Side-chain swaps in an antibody Fv modeled against RsfS

The target is the ribosomal silencing factor RsfS from Clostridia.

Target sequence: MTPEQTLEAIVRAADSKKARDITAIRVFEQTTLTDYFVVMTGTSTTHIRALSEEIELKLKREHEVVPHHIEGITSNWILMDYTSVVVHIFLEEARELYAIERLWSDAQKVDVEPYLVKKEEEAK

Starting Fv, numbered sequentially along each chain: VH: QVQLVQSGAEVKKPGASVKVSCKAFGYTFTDYLMHWVRQAPGQGLEWVGWILPRRGDTRYAQKFQGRVTMTRDTSISTAYMELSRLRSDDTAVYYCARDNPMYPFYLDSWGQGTMVTVSS VL: DIQMTQSPSSVSASVGDRVTIACQASQYIYDALNWYQQRPGKAPQLLIYKASTLQSGVPSRFSGSGSGTDFTLTINSLQPEDFATYYCQQDNGYPYTFGGGTKLEIK

Predicted structure:
Amino acid sequence: MTPEQTLEAIVRAADSKKARDITAIRVFEQTTLTDYFVVMTGTSTTHIRALSEEIELKLKREHEVVPHHIEGITSNWILMDYTSVVVHIFLEEARELYAIERLWSDAQKVDVEPYLVKKEEEAK
Amino acid sequence: QVQLVQSGAEVKKPGASVKVSCKAFGYTFTDYLMHWVRQAPGQGLEWVGWILPRRGDTRYAQKFQGRVTMTRDTSISTAYMELSRLRSDDTAVYYCARDNPMYPFYLDSWGQGTMVTVSS
Amino acid sequence: DIQMTQSPSSVSASVGDRVTIACQASQYIYDALNWYQQRPGKAPQLLIYKASTLQSGVPSRFSGSGSGTDFTLTINSLQPEDFATYYCQQDNGYPYTFGGGTKLEIK
Repeated sequence: MTPEQTLEAIVRAADSKKARDITAIRVFEQTTLTDYFVVMTGTSTTHIRALSEEIELKLKREHEVVPHHIEGITSNWILMDYTSVVVHIFLEEARELYAIERLWSDAQKVDVEPYLVKKEEEAK
Repeated sequence: QVQLVQSGAEVKKPGASVKVSCKAFGYTFTDYLMHWVRQAPGQGLEWVGWILPRRGDTRYAQKFQGRVTMTRDTSISTAYMELSRLRSDDTAVYYCARDNPMYPFYLDSWGQGTMVTVSS
Repeated sequence: DIQMTQSPSSVSASVGDRVTIACQASQYIYDALNWYQQRPGKAPQLLIYKASTLQSGVPSRFSGSGSGTDFTLTINSLQPEDFATYYCQQDNGYPYTFGGGTKLEIK
């Protein structure tokens, strides 16, 4: 799968489980570590775990793609490393505290709207 | 392969400033945060702050705000920490340490340390 | 600031022993706890991150456990090279803070 295809699959899986504030950032011009970040918020430690499980399940079942590494299953911050795409799943307080997005404020954001579930009330 | 090489020991008088360097080898310098941590003789470890070499952004522990300045020169893959208005209780070994901003913040590679002695 | 309290401050043990070192945070830090080993005269080295994940190259006799406020580092079958000082460190909030250290001595 291309990095963009991997990004799409991750966002679709996360949205299906009601991830909040999904942001994708294109970083391949700023760093050699990865091509994209995907950052999202869950409402509880149970919810962020469910998000990570859904992403892992969907990518494995539908695309035969597995993460290189997962960290933080019992944390306020779960990381999933898909090599070309790194997924960050935060509780709201952790997202504000660590402010990963600010480290990459010079990078281009990706329009994820095409990947979201089509509901008339979810226009953003 | 990752290696952080620091400048040599310094002896300073109270009121002076010291600037410690940390040269990075074996990785892309601008991809990682660089932290500074100090250790007074016979004591534990104390976090001073970090710099993001790509942008030059910094974060300092409040205790050092106003006395510490962290800079870098990306052309030679070198980070610097300058501490001003030195006091005797600033006597410590100063370490640089690398942190991957993609992962939880932990210090995966350390420099050898620079002893800074402040005495009259 | 989040205070990190280590216990004991020192421990004497023999090669082959099992040693447990405790670290307690002054507030809830989830699993944001790292362990470092510092041999005399050397820089610290990362052993464990995220409370229980071993850094690459660290022997399996090291293990970490805990979440929230109470954490432990365990060394099974102590080896001569394990006599060092061990520090815990939290990364849940600024400033990052370290425990006071636990010195592991041979006896």

All structures are models, and every statement about binding is a prediction drawn from them rather than a measurement.

The first candidate carries heavy-chain P101V in CDR-H3, where the proline only grazes target L33, I100, L103 and W104. Predicted affinity is essentially unchanged, so the starting Fv remains the parent, the best design so far. The valine rests against target W104, apparently with little net benefit.

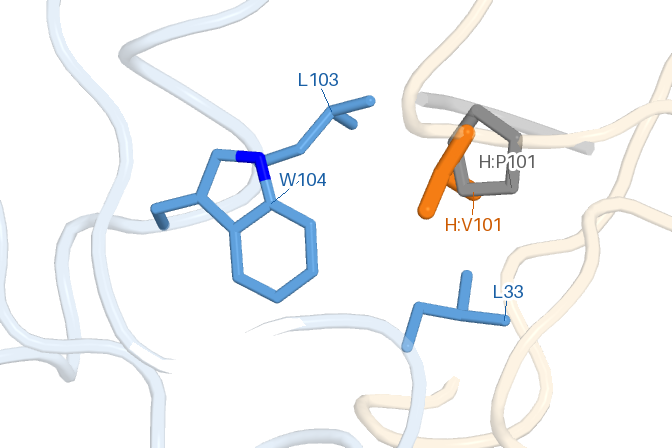
Heavy-chain P101V, with the old side chain in gray, the new one in orange and target L33, L103 and W104 in blue. These views use one predicted model apiece and draw its polar contacts as dashes; the text goes by what most predictions agree on, which may be fewer bonds.

Heavy-chain R55L replaces a CDR-H2 arginine that hydrogen-bonds to target S105 and lies against target D106, forming a salt bridge. Predicted affinity increases, and this candidate becomes the parent. Leucine still touches D106 but makes neither polar interaction. Nearby, heavy-chain L33 now meets target L103, while target R102 gains a salt bridge from heavy-chain D57 and a hydrogen bond from the heavy-chain T58 backbone. The benefit may therefore come from how the surrounding residues settle.

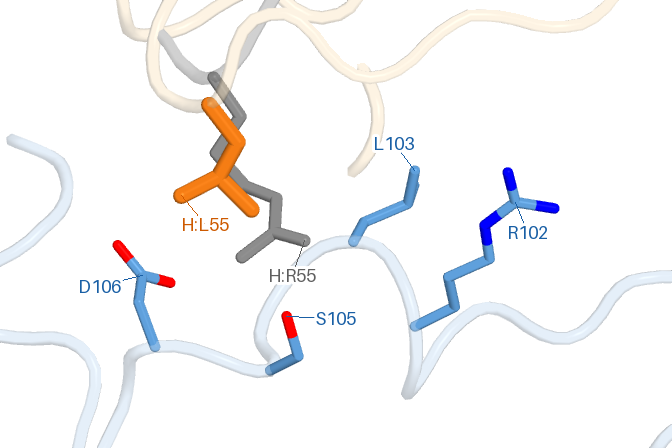
Heavy-chain R55L beside target R102, L103, S105 and D106.

The next candidate combines heavy-chain P104N with light-chain A32E+Y49F. In the parent, the proline and alanine brush target W77 and Y98, respectively, and the framework tyrosine contacts target E71. The calculation disfavors the combination, and it is dropped. Heavy-chain N104 hydrogen-bonds to E71 and leans on W77, light-chain E32 hydrogen-bonds to target S75, and light-chain F49 stays against E71. Heavy-chain M102 also gains contacts with target H88 and W104. These additions do not explain the result, although losing proline's rigidity or burying polar groups could outweigh them.

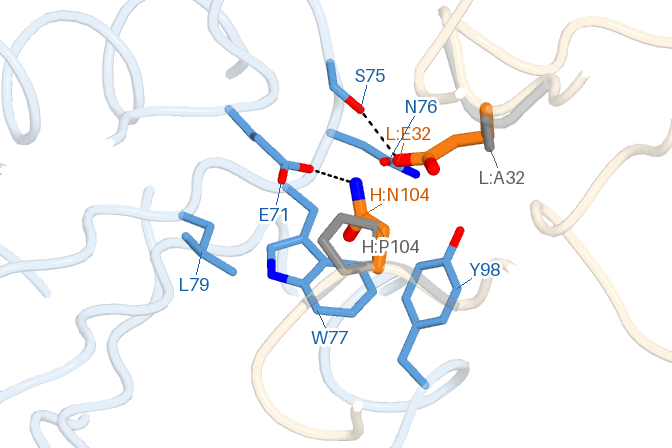
Heavy-chain P104N and light-chain A32E among target E71, S75, W77 and Y98.

Heavy-chain P101V is tried again, now in a parent whose proline sits against target L33 and W104. The swap is computed to be neutral and is not kept. Valine retains only the W104 contact, while heavy-chain Y32 loses its contact with target L33, and heavy-chain L33 its contact with target L103. Both backgrounds thus appear to tolerate valine without profiting from it.

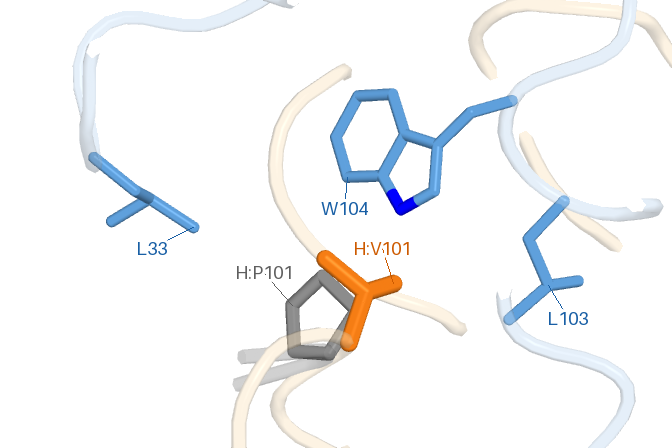
Heavy-chain P101V near target L33, L103 and W104.

Heavy-chain L52V is joined by light-chain K50M+N92I. The CDR-H2 leucine contacts target L103, the CDR-L2 lysine hydrogen-bonds to target S75, and the CDR-L3 asparagine skims target N76, L97 and Y98. Predicted affinity decreases, and the parent stands. The shorter valine scarcely reaches L103, which also loses its contact with heavy-chain W50. Methionine gives up the S75 bond and lies along target E71 and G72, isoleucine meets L97, and light-chain D91 gains a hydrogen bond to Y98. Looser packing around L103 is a plausible cost, though no swap is isolated.

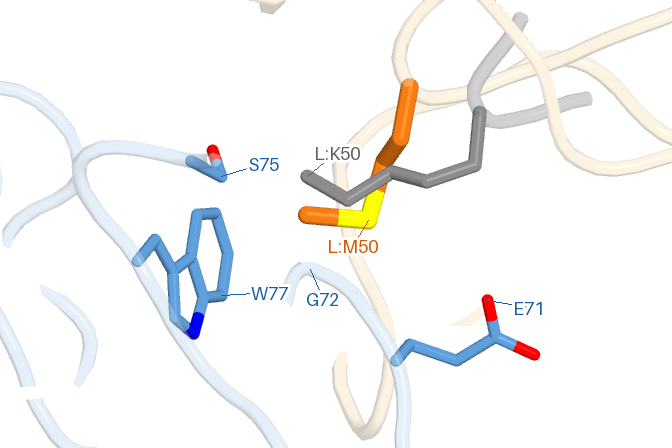
Light-chain K50M with target E71, G72, S75 and W77.

Light-chain Y30Q changes a CDR-L1 tyrosine that lies across target S75 and N76. It is computed to be unfavorable and is discarded. Glutamine touches the same residues, but light-chain K50 trades its S75 hydrogen bond for contact with target E71, and heavy-chain L33 and P101 lose packing with target L103 and W104, respectively. The broad ring may help seat the Fv as a whole.

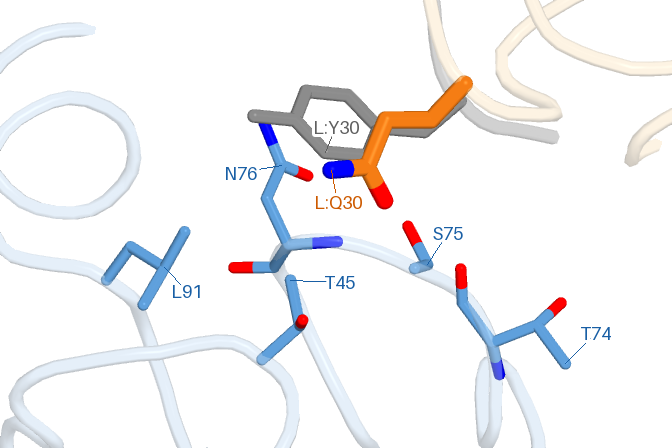
Light-chain Y30Q near target T45, T74, S75, N76 and L91.

Another candidate pairs heavy-chain R54F+Y103K with light-chain Y30T. The CDR-H2 arginine contacts target Q30 and W104, hydrogen-bonds to the target L103 backbone and forms a salt bridge with target D106. The CDR-H3 tyrosine rests on target H69 and L79 and hydrogen-bonds to target D81, while the light-chain tyrosine covers target S75 and N76. Predicted affinity decreases sharply, and none of the swaps is retained. The variant cannot be placed reliably on the target, so its contacts are unknown. Removing several anchors together probably accounts for the loss.

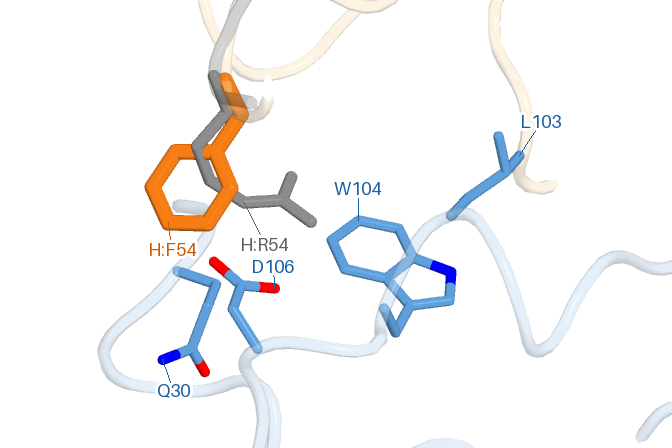
Heavy-chain R54F, with the variant laid onto the parent's pose, beside target Q30, L103, W104 and D106.

Light-chain Y94S shortens a CDR-L3 residue in marginal contact with target L97. The calculation disfavors it, so tyrosine stays. Serine makes a similarly faint contact, which leaves the decrease unexplained.

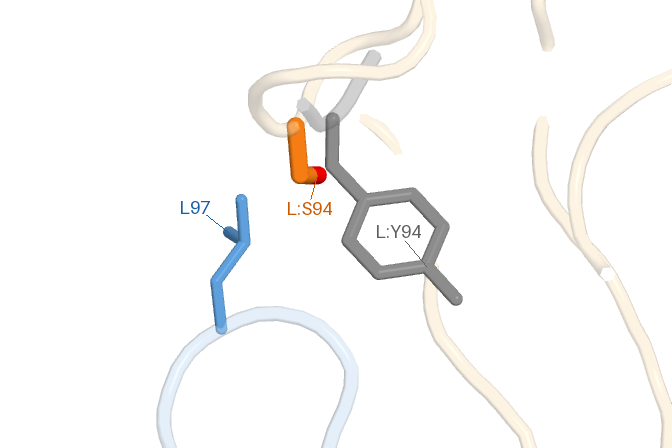
Light-chain Y94S next to target L97.

Light-chain N92D puts a charge where asparagine only skims target N76, L97 and Y98. Predicted affinity decreases, and the swap is set aside. Aspartate does hydrogen-bond to N76, but that may not repay the cost of stripping water from a carboxylate.

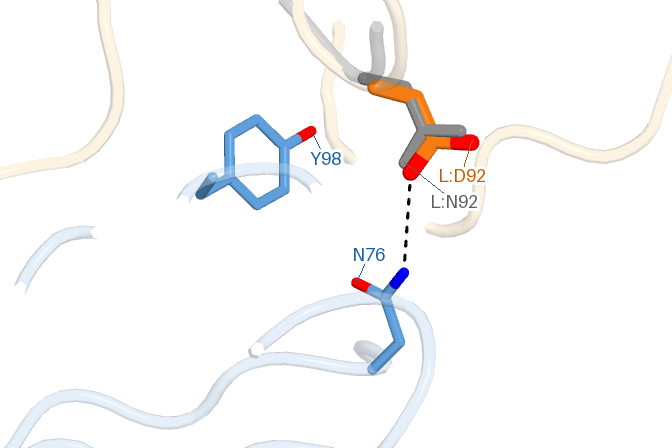
Light-chain N92D with target N76 and Y98.

Heavy-chain R54N changes only the arginine that engages target Q30, W104, D106 and the L103 backbone. It is computed to be strongly unfavorable, and the parent is kept. No dependable binding geometry emerges for the variant. Asparagine has neither the reach nor the charge of arginine, which suggests that these interactions anchor the complex and that their loss also contributes to the outcome of the R54F combination.

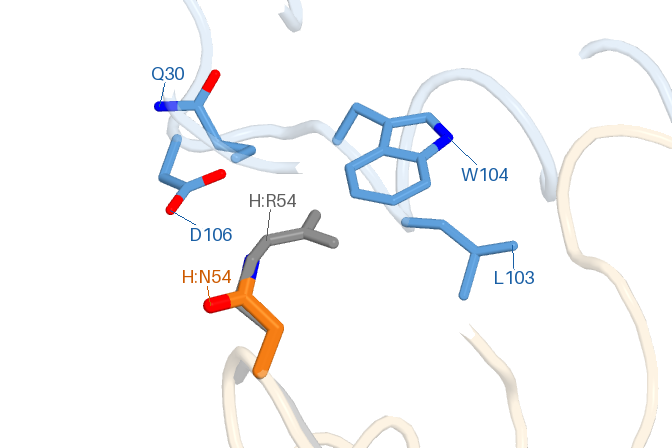
Heavy-chain R54N with target Q30, L103, W104 and D106.

Heavy-chain R59W removes a CDR-H2 positive charge lying close to that of target R102. Predicted affinity stays about level, and the swap is not adopted. Tryptophan makes only glancing contact with R102, so any repulsion relieved seems to be small or offset by other effects.

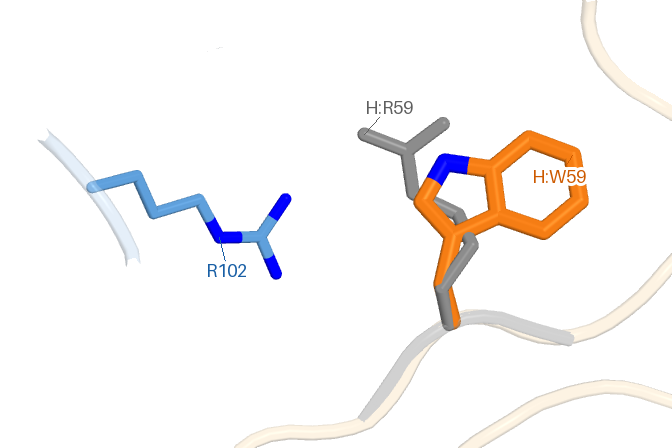
Heavy-chain R59W beside target R102.

Heavy-chain D31S comes with light-chain Y30I+N92D. The CDR-H1 aspartate nestles against target T31, T32 and L33, hydrogen-bonding to both threonines and to the T32 backbone. The tyrosine covers target S75 and N76, and the asparagine lightly touches target N76, L97 and Y98. The calculation strongly disfavors this set, and it is dropped. Serine keeps the T31 and backbone bonds but loses the T32 side-chain bond and packing. Isoleucine preserves the tyrosine's contacts, the new aspartate misses N76, and light-chain Y49 gains a hydrogen bond to target E71. N92D is unfavorable alone, and the other swaps may add to its cost.

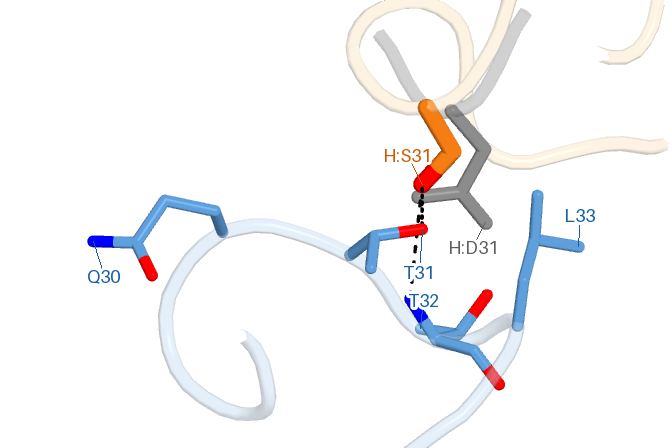
Heavy-chain D31S alongside target Q30, T31, T32 and L33.

Heavy-chain T28L+L52T+Y103D alters a CDR-H1 threonine that grazes target T32, the leucine on target L103, and the tyrosine engaging target H69, L79 and D81. A large decrease in predicted affinity follows, leaving the parent in place. Heavy-chain L28 remains peripheral, and heavy-chain T52 hardly reaches L103. The aspartate retains only the L79 contact and brings its negative charge near target E71. Repulsion and lost packing probably act together.

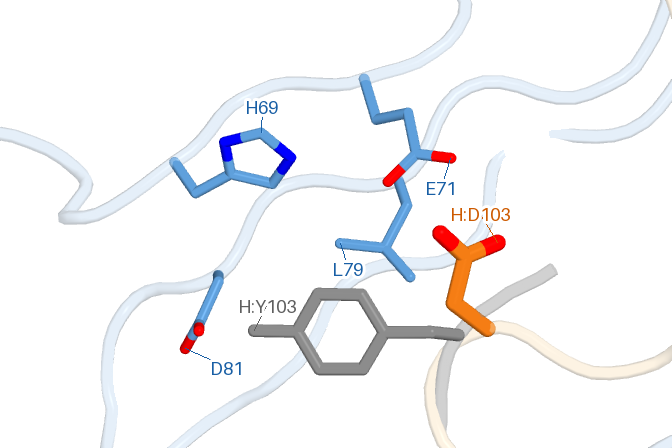
Heavy-chain Y103D among target H69, E71, L79 and D81.

Light-chain A32N enlarges the CDR-L1 alanine that brushes target Y98. The swap is computed to be favorable and enters the parent. Asparagine hydrogen-bonds to target N76, suggesting that a short, neutral amide suits this polar loop. The earlier glutamate here bonds to target S75 instead, but its effect cannot be separated from the accompanying swaps.

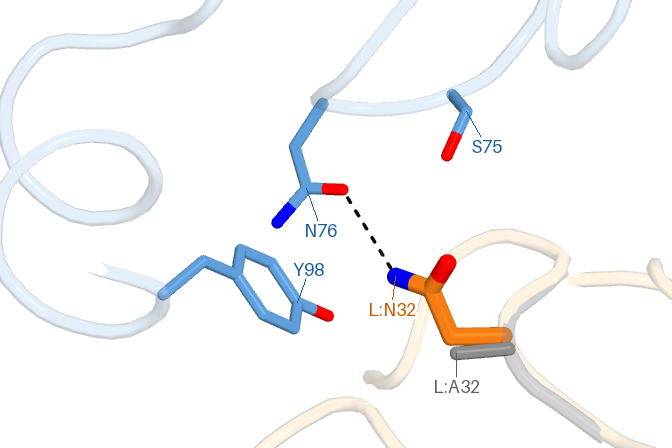
Light-chain A32N with target S75, N76 and Y98.

Heavy-chain L33I+M102I is combined with light-chain Y96F. The CDR-H1 leucine contacts target L103, the CDR-H3 methionine contacts target F37 and V86, and the CDR-L3 tyrosine has no persistent target partner. The calculation favors this candidate, which becomes the parent. Heavy-chain I33 stays on L103, and light-chain F96 still lacks a steady contact. Heavy-chain I102 reaches target L33 and T34 as well as F37 and V86. Its branched shape may fill this hydrophobic patch better, although the gain belongs to the swaps as a group.

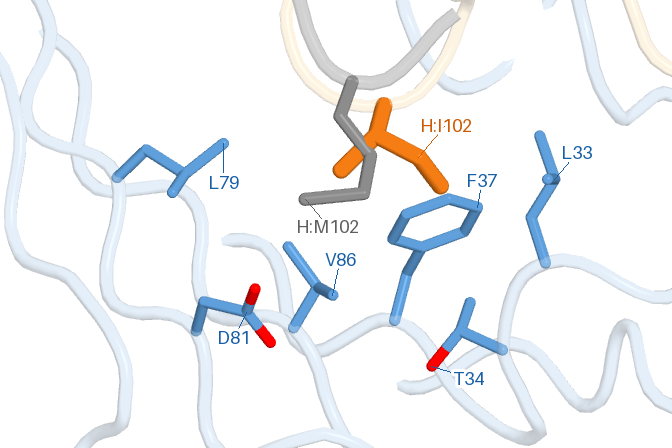
Heavy-chain M102I near target L33, T34, F37 and V86.

The best design overall carries heavy-chain L33I+R55L+M102I and light-chain A32N+Y96F, and its predicted affinity is far higher than that of the starting Fv, with a confidently modeled interface.

Its sequence is: VH: QVQLVQSGAEVKKPGASVKVSCKAFGYTFTDYIMHWVRQAPGQGLEWVGWILPRLGDTRYAQKFQGRVTMTRDTSISTAYMELSRLRSDDTAVYYCARDNPIYPFYLDSWGQGTMVTVSS VL: DIQMTQSPSSVSASVGDRVTIACQASQYIYDNLNWYQQRPGKAPQLLIYKASTLQSGVPSRFSGSGSGTDFTLTINSLQPEDFATYYCQQDNGYPFTFGGGTKLEIK

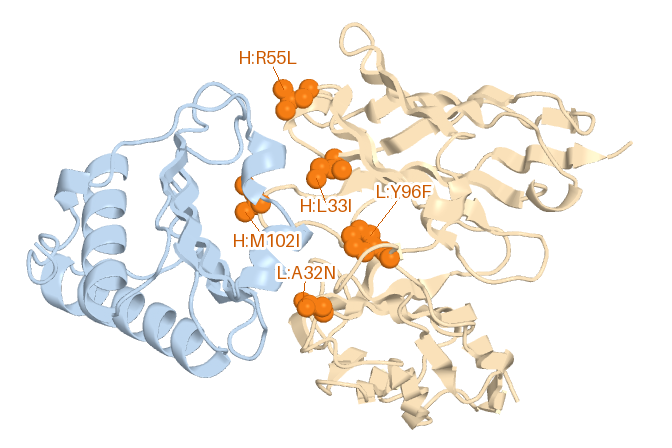
The whole final complex, with the target in pale blue, the Fv in pale orange and side chains that differ from the start as orange spheres.

Against RsfS, the predictions most clearly favor arginine at heavy-chain 54, reaching target D106 and the L103 backbone, while leucine is preferred to a second arginine at heavy-chain 55. The favored designs surround target L103 with hydrophobic side chains at heavy-chain 33, 50 and 52, and place another at heavy-chain 102 against target F37 and V86. They also retain heavy-chain D31 at target T31 and T32 and heavy-chain Y103 on target L79, though these residues and the hydrophobic ones are varied only in combinations, if at all. At the target S75–N76 loop, the calculation prefers tyrosine at light-chain 30 and asparagine at light-chain 32. It argues against serine at light-chain 94 and aspartate at light-chain 92 and, less directly, against shortening heavy-chain L52 or placing a negative charge near target E71.